User: The target is antibiotic biosynthesis monooxygenase from Mycobacterium: MSVTVILELRFKPEEVAAGRELMGRALQDTRAFDGNLRTDVLIDEDDEAHWLIYELWESVDADEAYRRFRAGEGKLTQLPPLLAAPPVKTRYTTSDV

The starting nanobody, numbered sequentially along its chain, is: QVQLQESGGGLVQPGGSLRLSCAASGFFFKYSGMSWVRQAPGEGREWVSYIGGPSKKTYYADSVKGRFTIARDNVKNTLYLLMDSLKSDDTAVYYCARRDSNLDSPDRLSGYTVWGQGTQVTVSS

A model of the two together, with the target as the first chain:
């Protein structure tokens, strides 16, 4: 069963360009990661420092393998200094409404 | 930079065996799905086999099922194709490829944008 993850990022305004560069490289790994079906970067029209990363994973297991990767070998140590607030990650199931 | 390099091709007689290798660098190999794809002279590319990363799923084209085995060594960052009971129809350049889109099934070549240079396998009668 596929799952959707929304990762909310709030960059410091002066760090948006650095964030674009870092995330552009990091998300190449994400899109190639076994079980990632889709990853989109959504940028708030009224605030270029406010992003949502939309991720579609083929299963909970795929999402969890990816999170373990980002907790270990794939850790983005350069990301926290660019953020004005901690990332917010929420996982969703798809509804037929 | 992402690189894939195949080796192990050669000339074999029908019924023979061969092991292909693909050395990977520049990316986190063990988390990527990988395929072997072959191209016979004058033909389009034909997907041969797939192995997942963490999922560990394996799939084979019907034409090679039971004769070929895909494997990976995540310590050496190397993909393998063990080919047994080779036939003249198996003559082709064999490529390894990294799966970069998982939207479609693993046999859809549009999901692969990173390819090696290929290694020639010739099965002579």
């Amino acid at each position: 069963m596929s799952v959707t993850v929304i990762l909310e990022l709030r960059f410091k305004p002066e760090e948006v360009a650095a964030g674009r560069e870092l995330m552009g490289r990091a998300l190449q790994d994400t899109r190639a990661f076994d079980g990632n079906l889709r990853t989109d970067v959504l940028i708030d029209e009224d605030d270029e420092a406010h992003w949502l990363i939309y991720e579609l994973w083929e299963s909970v297991d795929a999402d969890e393998a990816y999170r373990r990767f980002r907790a270990g070998e794939g850790k983005l140590t350069q990301l926290p200094p660019l953020l004005a607030a901690p990332p917010v990650k929420t996982r969703y199931t798809t509804s037929d409404v | 930079q992402v690189q894939l390099q195949e080796s192990g091709g050669g000339l074999v007689q029908p019924g023979g065996s061969l092991r292909l290798s693909c050395a990977a660098s520049g990316f986190f190999f063990k988390y990527s799905g990988m395929s072997w794809v072959r191209q016979a002279p004058g033909e389009g590319r034909e997907w041969v086999s797939y192995i997942g990363g963490p999922s560990k799923k394996t799939y084979y084209a019907d034409s090679v099922k039971g004769r070929f085995t895909i494997a990976r060594d995540n310590v050496k960052n190397t993909l393998y194709l063990l080919m047994d009971s080779l036939k003249s129809d198996d003559t082709a350049v064999y490529y390894c490829a990294r799966r970069d889109s998982n939207l479609d099934s693993p046999d859809r070549l549009s999901g692969y944008t990173v390819w090696g240079q290929g290694t020639q396998v010739t099965v002579s009668s």

Advisor: Every structure and outcome here is a computed prediction, with no lab measurement behind it.

User: Should I worry about what Pro54Lys does to binding?

Advisor: Yes, binding is predicted to worsen greatly. Pro54, in the binder's CDR2, rests against target Phe33, Asp34 and Ala65, and with lysine no reliable complex emerges. A long, charged chain probably fits this patch less well than proline's compact ring.

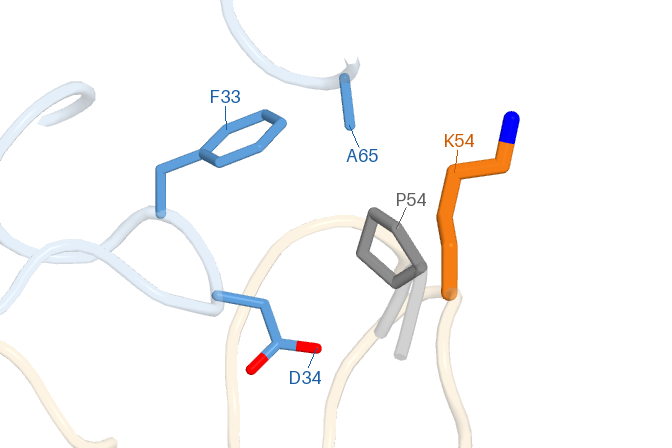
Pro54Lys is shown with the old side chain in gray, the new one in orange, and target Phe33, Asp34 and Ala65 in blue. Here and below, any dashes link polar atoms that lie close in one sampled model; a bond that most other predictions lack is treated as absent in the text.

User: I need a binder at least as good as the baseline. Does Phe28Thr clear that bar?

Advisor: No, it is predicted to fall far short. Phe28 in CDR1 lies against target Asp29, Phe69 and Glu73, whereas the mutant cannot be placed with confidence. Threonine is probably too small to cover that surface.

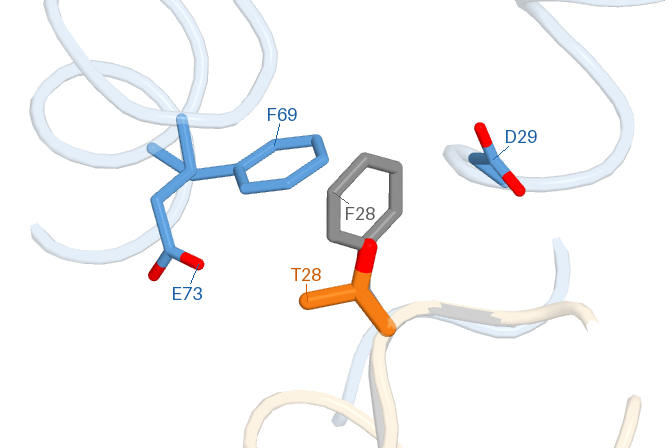
Phe28Thr is overlaid on the baseline pose beside target Asp29, Phe69 and Glu73.

User: Describe how Phe28Met + Leu103Val binds compared with the baseline.

Advisor: It is predicted to bind more weakly. Binder Met28 still meets target Phe69 and Glu73 but loses Asp29, while CDR3 position 103 only grazes target Leu37 with either residue. Methionine may be an incomplete substitute for the ring, though the two mutations' effects cannot be separated.

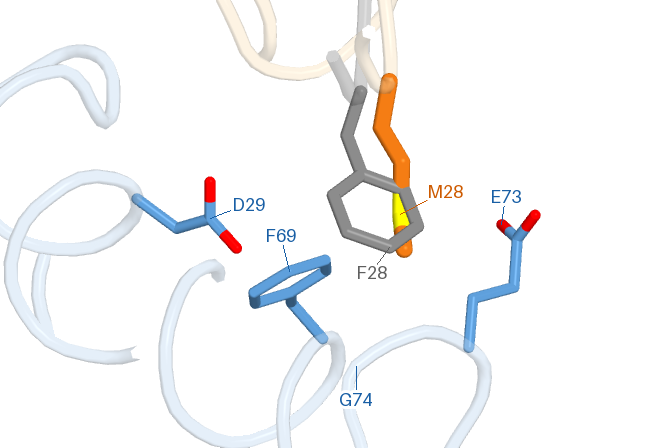
Phe28Met is shown with target Asp29, Phe69, Glu73 and Gly74.

User: Does Tyr31Leu reduce binding?

Advisor: Yes, predicted binding drops sharply. Tyr31 in CDR1 sits against target Phe33, Phe69 and Glu73, hydrogen-bonds to that glutamate, and makes a backbone-to-backbone hydrogen bond with target Asp34. Leucine yields no dependable pose, plausibly because it lacks both the ring and the hydroxyl.

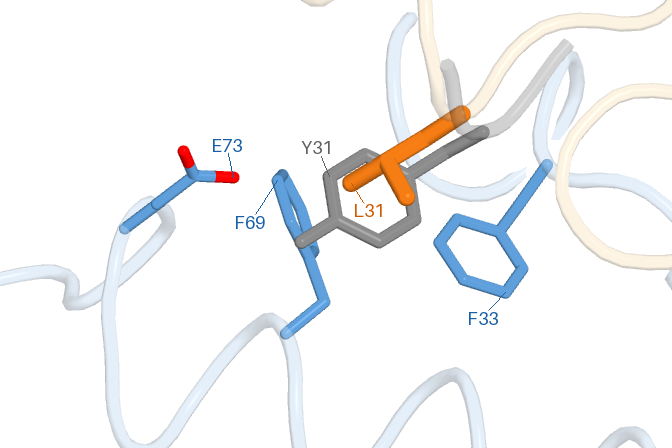
Tyr31Leu is shown with target Phe33, Phe69 and Glu73.

User: Does Pro54Gln give better affinity than the baseline has?

Advisor: No, predicted affinity is much poorer. Proline's contacts with target Phe33, Asp34 and Ala65 give way to an uncertain pose. Glutamine is neutral, so lysine's charge is unlikely to be the whole problem here, and proline's shape or rigidity may be what counts.

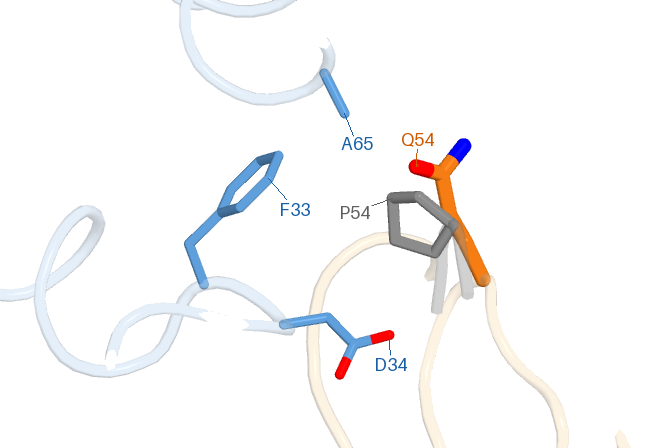
Pro54Gln is shown with target Phe33, Asp34 and Ala65.

User: Can you tell me whether Tyr50Leu makes this a weaker binder?

Advisor: Yes, it is modelled as a far weaker one. Tyr50 in CDR2 only brushes target Asp34, yet the leucine mutant has no trustworthy pose. So slight a contact does not explain the loss, although the tyrosine might support the loop.

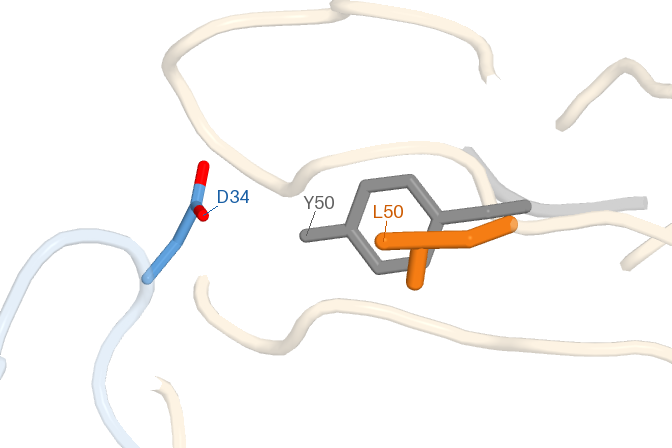
Tyr50Leu is shown with target Asp34.

User: Is Ser55Asn any cause for concern?

Advisor: Yes, binding is expected to suffer badly. Ser55 in CDR2 hydrogen-bonds to target Asp34 through both backbone and side chain, and with asparagine the binder's placement becomes unreliable. A small hydroxyl seems better shaped to meet this carboxylate than an amide.

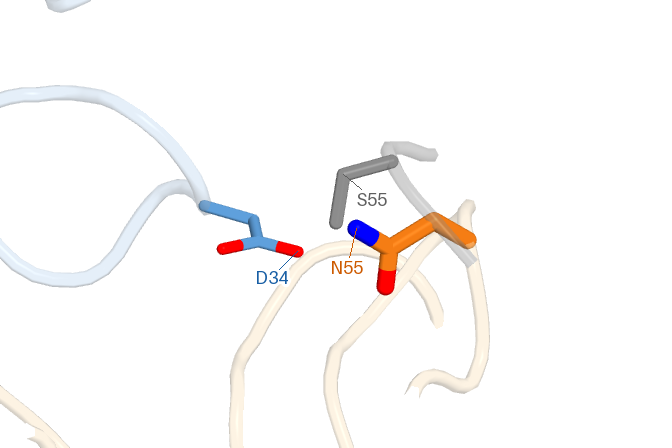
Ser55Asn is shown with target Asp34.

User: Does Ser55Thr at least match the baseline?

Advisor: No, it falls short in the prediction. Threonine keeps both hydrogen bonds to target Asp34 and adds packing there, and binder Tyr50 gains a hydrogen bond to the same residue. However, binder Phe28 loses contact with target Asp29. The extra methyl may shift the fit, but the contacts give no clear explanation.

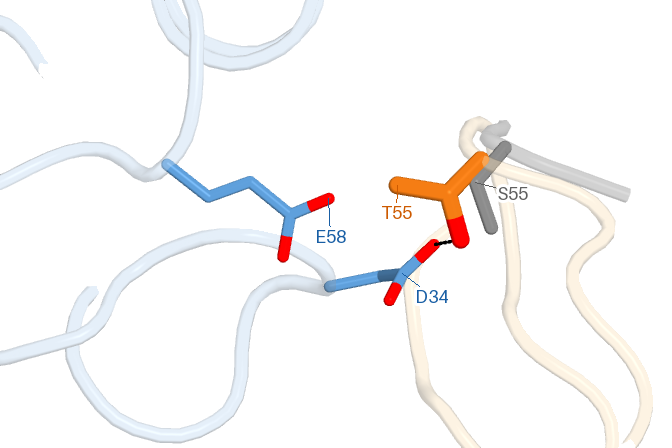
Ser55Thr is shown with target Asp34 and Glu58.

User: How does Tyr31His bind compared with the baseline?

Advisor: It is predicted to bind far more weakly. Tyrosine's network with target Phe33, Asp34, Phe69 and Glu73 is replaced by no convincing arrangement. Histidine is aromatic but shorter, which suggests that tyrosine's size and reach matter.

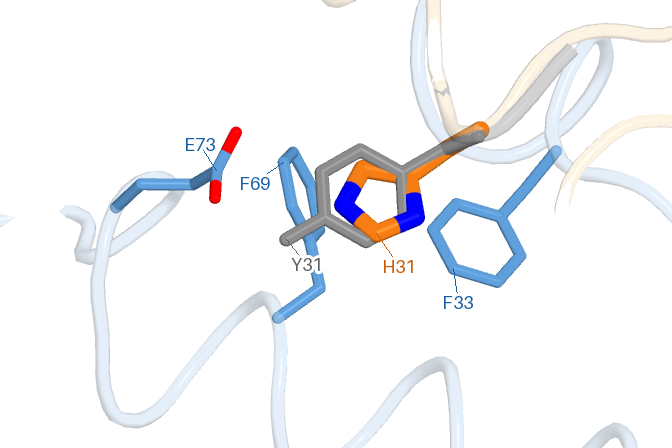
Tyr31His is shown with target Phe33, Phe69 and Glu73.

User: Does Asn102Tyr + Asp107Ser reduce binding?

Advisor: No, it increases predicted binding, and this mutant becomes the baseline. In CDR3, Asn102 hydrogen-bonds to the backbone of target Phe33 and Asn36. Tyrosine instead bonds to the backbone of target Ala32 and lies along the whole stretch from there to Leu37. Binder Ser32, Arg98 and Asp100 also gain contacts with target Ala32, while binder Pro54 loses target Ala65.

Binder position 107 makes no persistent contact either way. The broad ring covering the target loop is therefore the likelier cause, though neither mutation is tested alone.

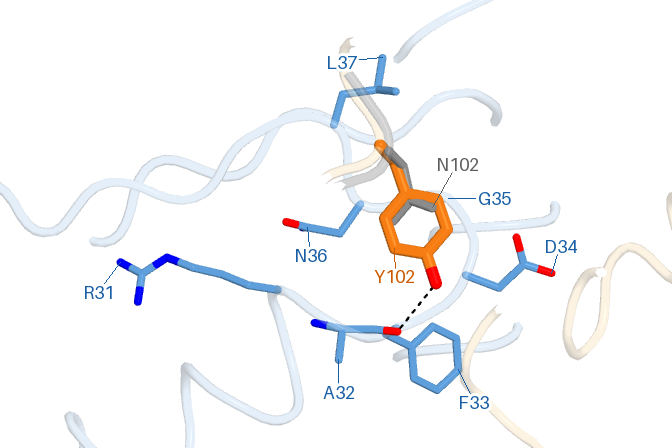
Asn102Tyr is shown with the target stretch from Arg31 to Leu37.

User: Does Asp100Asn + Tyr102Arg improve on the baseline's affinity?

Advisor: No, computed affinity is far poorer. CDR3 position 100 moves from target Ala32 to Arg31, and binder Arg102 gives up tyrosine's broad contact to sit beside that same arginine. New contacts form, including a salt bridge from binder Arg98 to target Asp29, but binder Ser32 and Pro54 each lose one. Lost packing and repulsion between positive charges may both contribute.

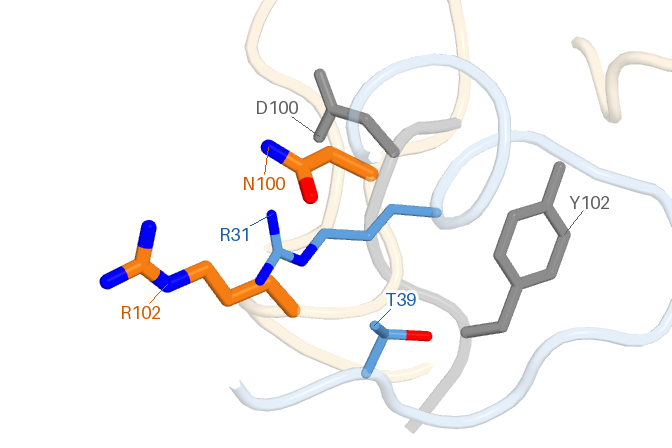
Asp100Asn + Tyr102Arg is shown with target Arg31 and Thr39, with the old binder overlaid on the new pose.

User: I wonder whether Pro54Lys makes the current baseline a weaker binder.

Advisor: Yes, it is predicted to be much weaker. Proline contacts target Phe33 and Asp34, whereas lysine scarcely reaches the latter, and binder Lys57 loses its salt bridge to target Glu58. The altered CDR3 apparently cannot make up for a disturbed CDR2.

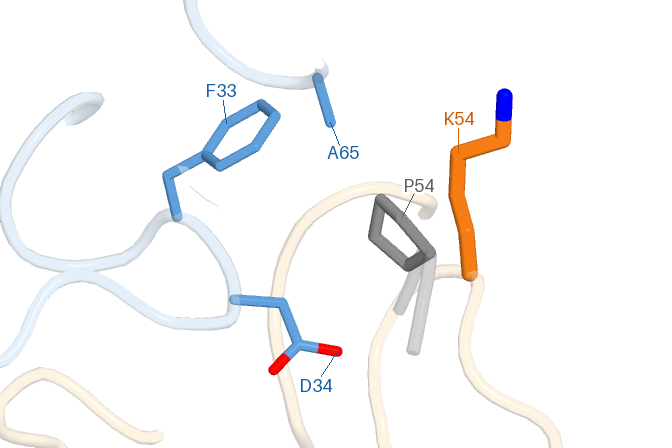
Pro54Lys is shown with target Phe33, Asp34 and Ala65.

User: Should I be worried about Asp100Ser?

Advisor: Yes, binding is predicted to worsen. Binder Asp100 rests on target Ala32, while serine only skims target Arg31. Losing that packing, or a negative charge near the arginine, could be responsible.

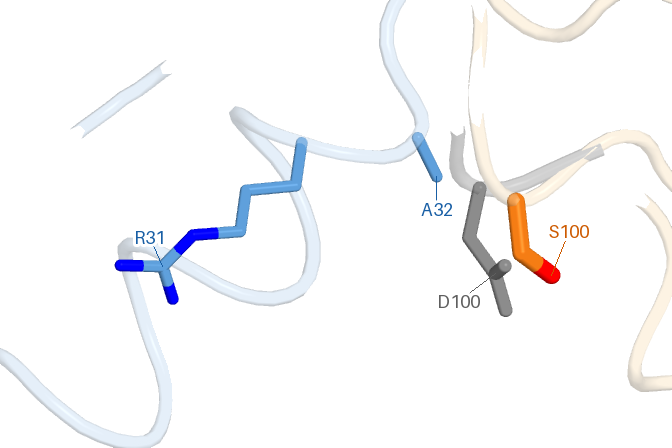
Asp100Ser is shown with target Arg31 and Ala32.

User: Is Gly53Asp at least as good as the baseline?

Advisor: Yes, it roughly matches it in the prediction, but is not carried forward. This CDR2 position keeps its backbone hydrogen bond to target Asp34, which may explain why a side chain is tolerated. Binder Tyr31, Ser32 and Pro54 each lose a contact at no evident cost.

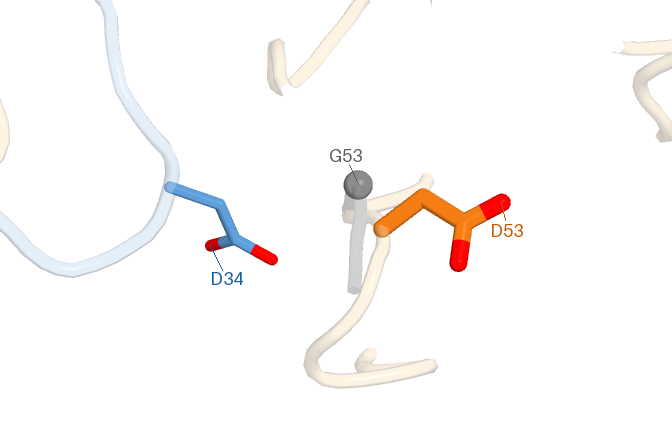
Gly53Asp is shown with target Asp34.

User: Describe how Asp104Gly binds relative to the baseline.

Advisor: It is predicted to bind more tightly and becomes the baseline. Neither residue at this CDR3 position makes a lasting contact with the target, so contacts do not explain the gain. Removing a charge or freeing the backbone might help the loop settle.

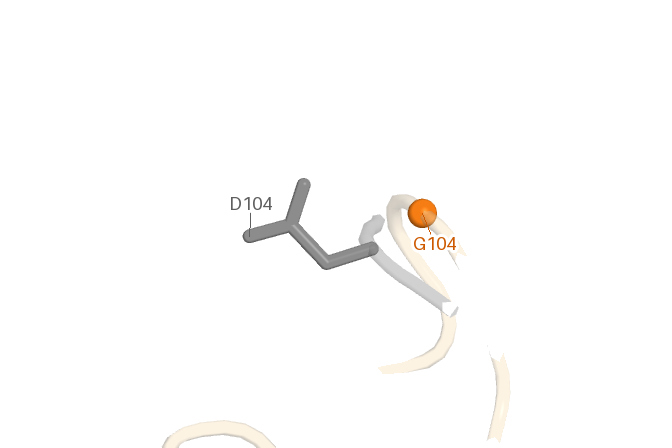
Asp104Gly is shown with no target residue near enough to draw.

User: Does Pro54Ile + Tyr102Ile reduce binding?

Advisor: Yes, modelled binding falls steeply. Binder Ile54 still touches target Phe33 and makes a backbone hydrogen bond to Asp34, but binder Ile102 trades tyrosine's extensive contact for a glancing one with target Leu37. Binder Ser101 picks up target Arg31 and Asn36, while binder Lys57 loses its salt bridge and Asp100 its packing. Hydrophobicity alone seems insufficient, though either mutation could drive the loss.

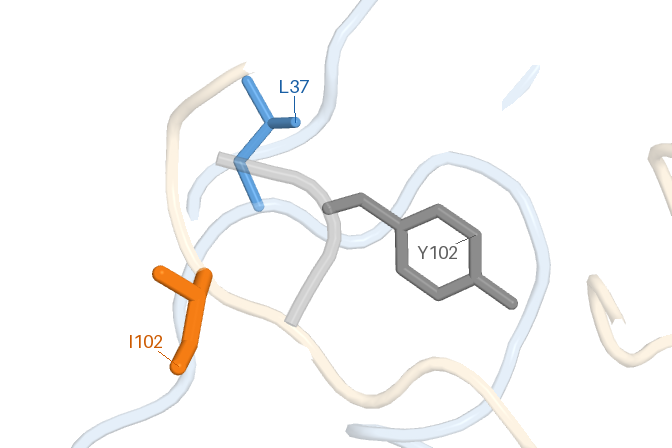
Tyr102Ile is shown with target Leu37, with the old binder overlaid on the new pose.

User: Does Ser32Ala give better affinity than the baseline has?

Advisor: Yes, predicted affinity is better, and the mutation joins the baseline. Binder Ser32 in CDR1 hydrogen-bonds to the backbone of target Ala32, which the new alanine touches only lightly. Meanwhile, binder Leu103 settles against target Leu37. The hydrogen bond appears dispensable, and removing the hydroxyl may permit closer packing elsewhere.

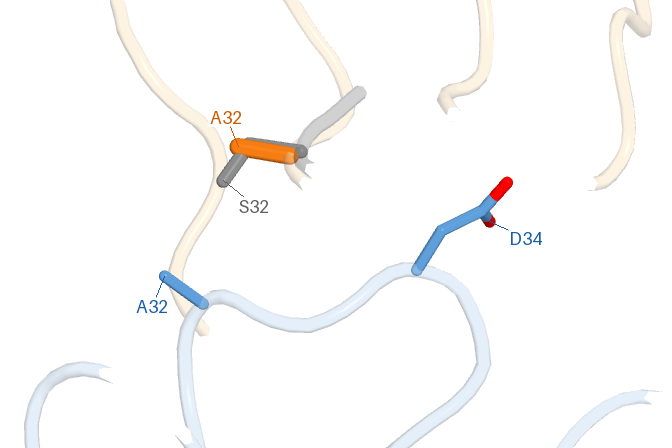
The binder's Ser32Ala is shown with target Ala32 and Asp34.

User: Would Ser55His make this a weaker binder?

Advisor: Yes, it is expected to be weaker. Histidine loses both of serine's hydrogen bonds to target Asp34 and finds no stable replacement. Binder Pro54 and Lys57 also lose target Phe33 and Glu58, respectively, suggesting that the bulkier residue displaces CDR2.

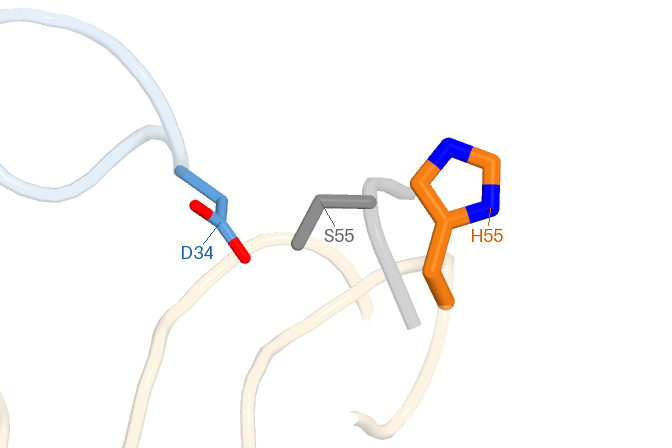
Ser55His is shown with target Asp34.

User: Need I worry about Leu103Tyr?

Advisor: No, predicted binding is about unchanged, and the baseline keeps leucine. Binder Leu103 sits against target Leu37, while tyrosine hardly meets it. That contact therefore seems to contribute little by itself.

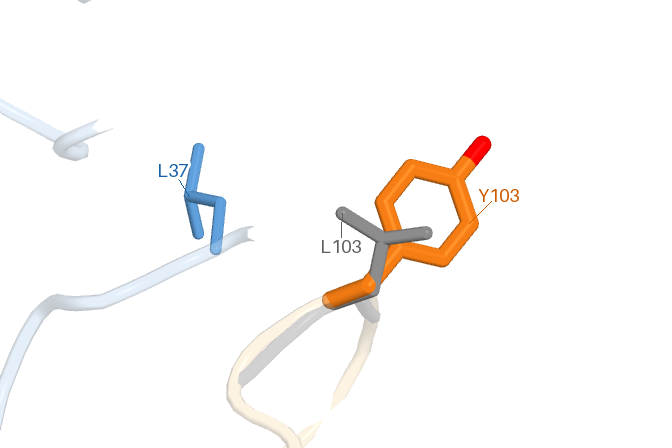
Leu103Tyr is shown with target Leu37.

User: Which design comes out best overall?

Advisor: Ser32Ala + Asn102Tyr + Asp104Gly + Asp107Ser has a confidently modelled interface and is predicted to bind far better than the starting nanobody. Its sequence is: QVQLQESGGGLVQPGGSLRLSCAASGFFFKYAGMSWVRQAPGEGREWVSYIGGPSKKTYYADSVKGRFTIARDNVKNTLYLLMDSLKSDDTAVYYCARRDSYLGSPSRLSGYTVWGQGTQVTVSS

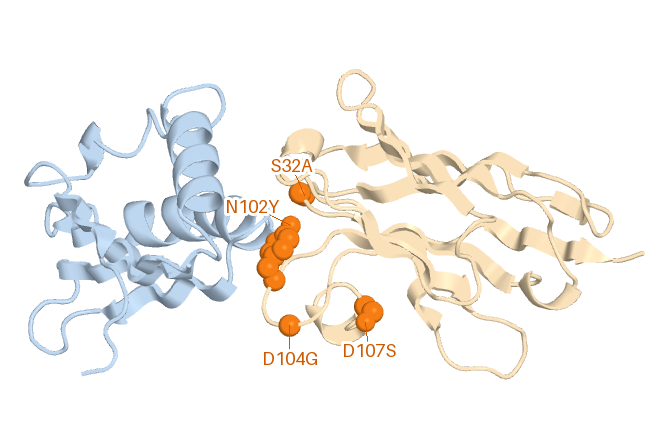
The final complex is shown with the target in pale blue, the binder in pale orange and the mutated side chains as orange spheres.

User: What does this target want from a binder?

Advisor: The predictions favor a binder that grips the target stretch from Ala32 to Leu37 and covers the nearby Phe69 and Glu73. In CDR1, that means large aromatics, Phe28 and Tyr31, alongside a salt bridge from binder Lys30 to target Glu73 that no mutation tests. In CDR2, they favor the compact ring of Pro54 and the small hydroxyl of Ser55 at target Asp34, with binder Lys57 reaching target Glu58.

In CDR3, they favor Asp100 and a broad tyrosine at 102, although that tyrosine is only ever changed alongside another residue. Alanine at binder position 32 and glycine at 104 help with little or no direct contact, while positions 53 and 103 each tolerate a larger residue.

The predictions argue against shrinking the CDR1 aromatics, replacing binder Tyr50 or Pro54, enlarging binder Ser55 and, more tentatively, placing a positive charge beside target Arg31.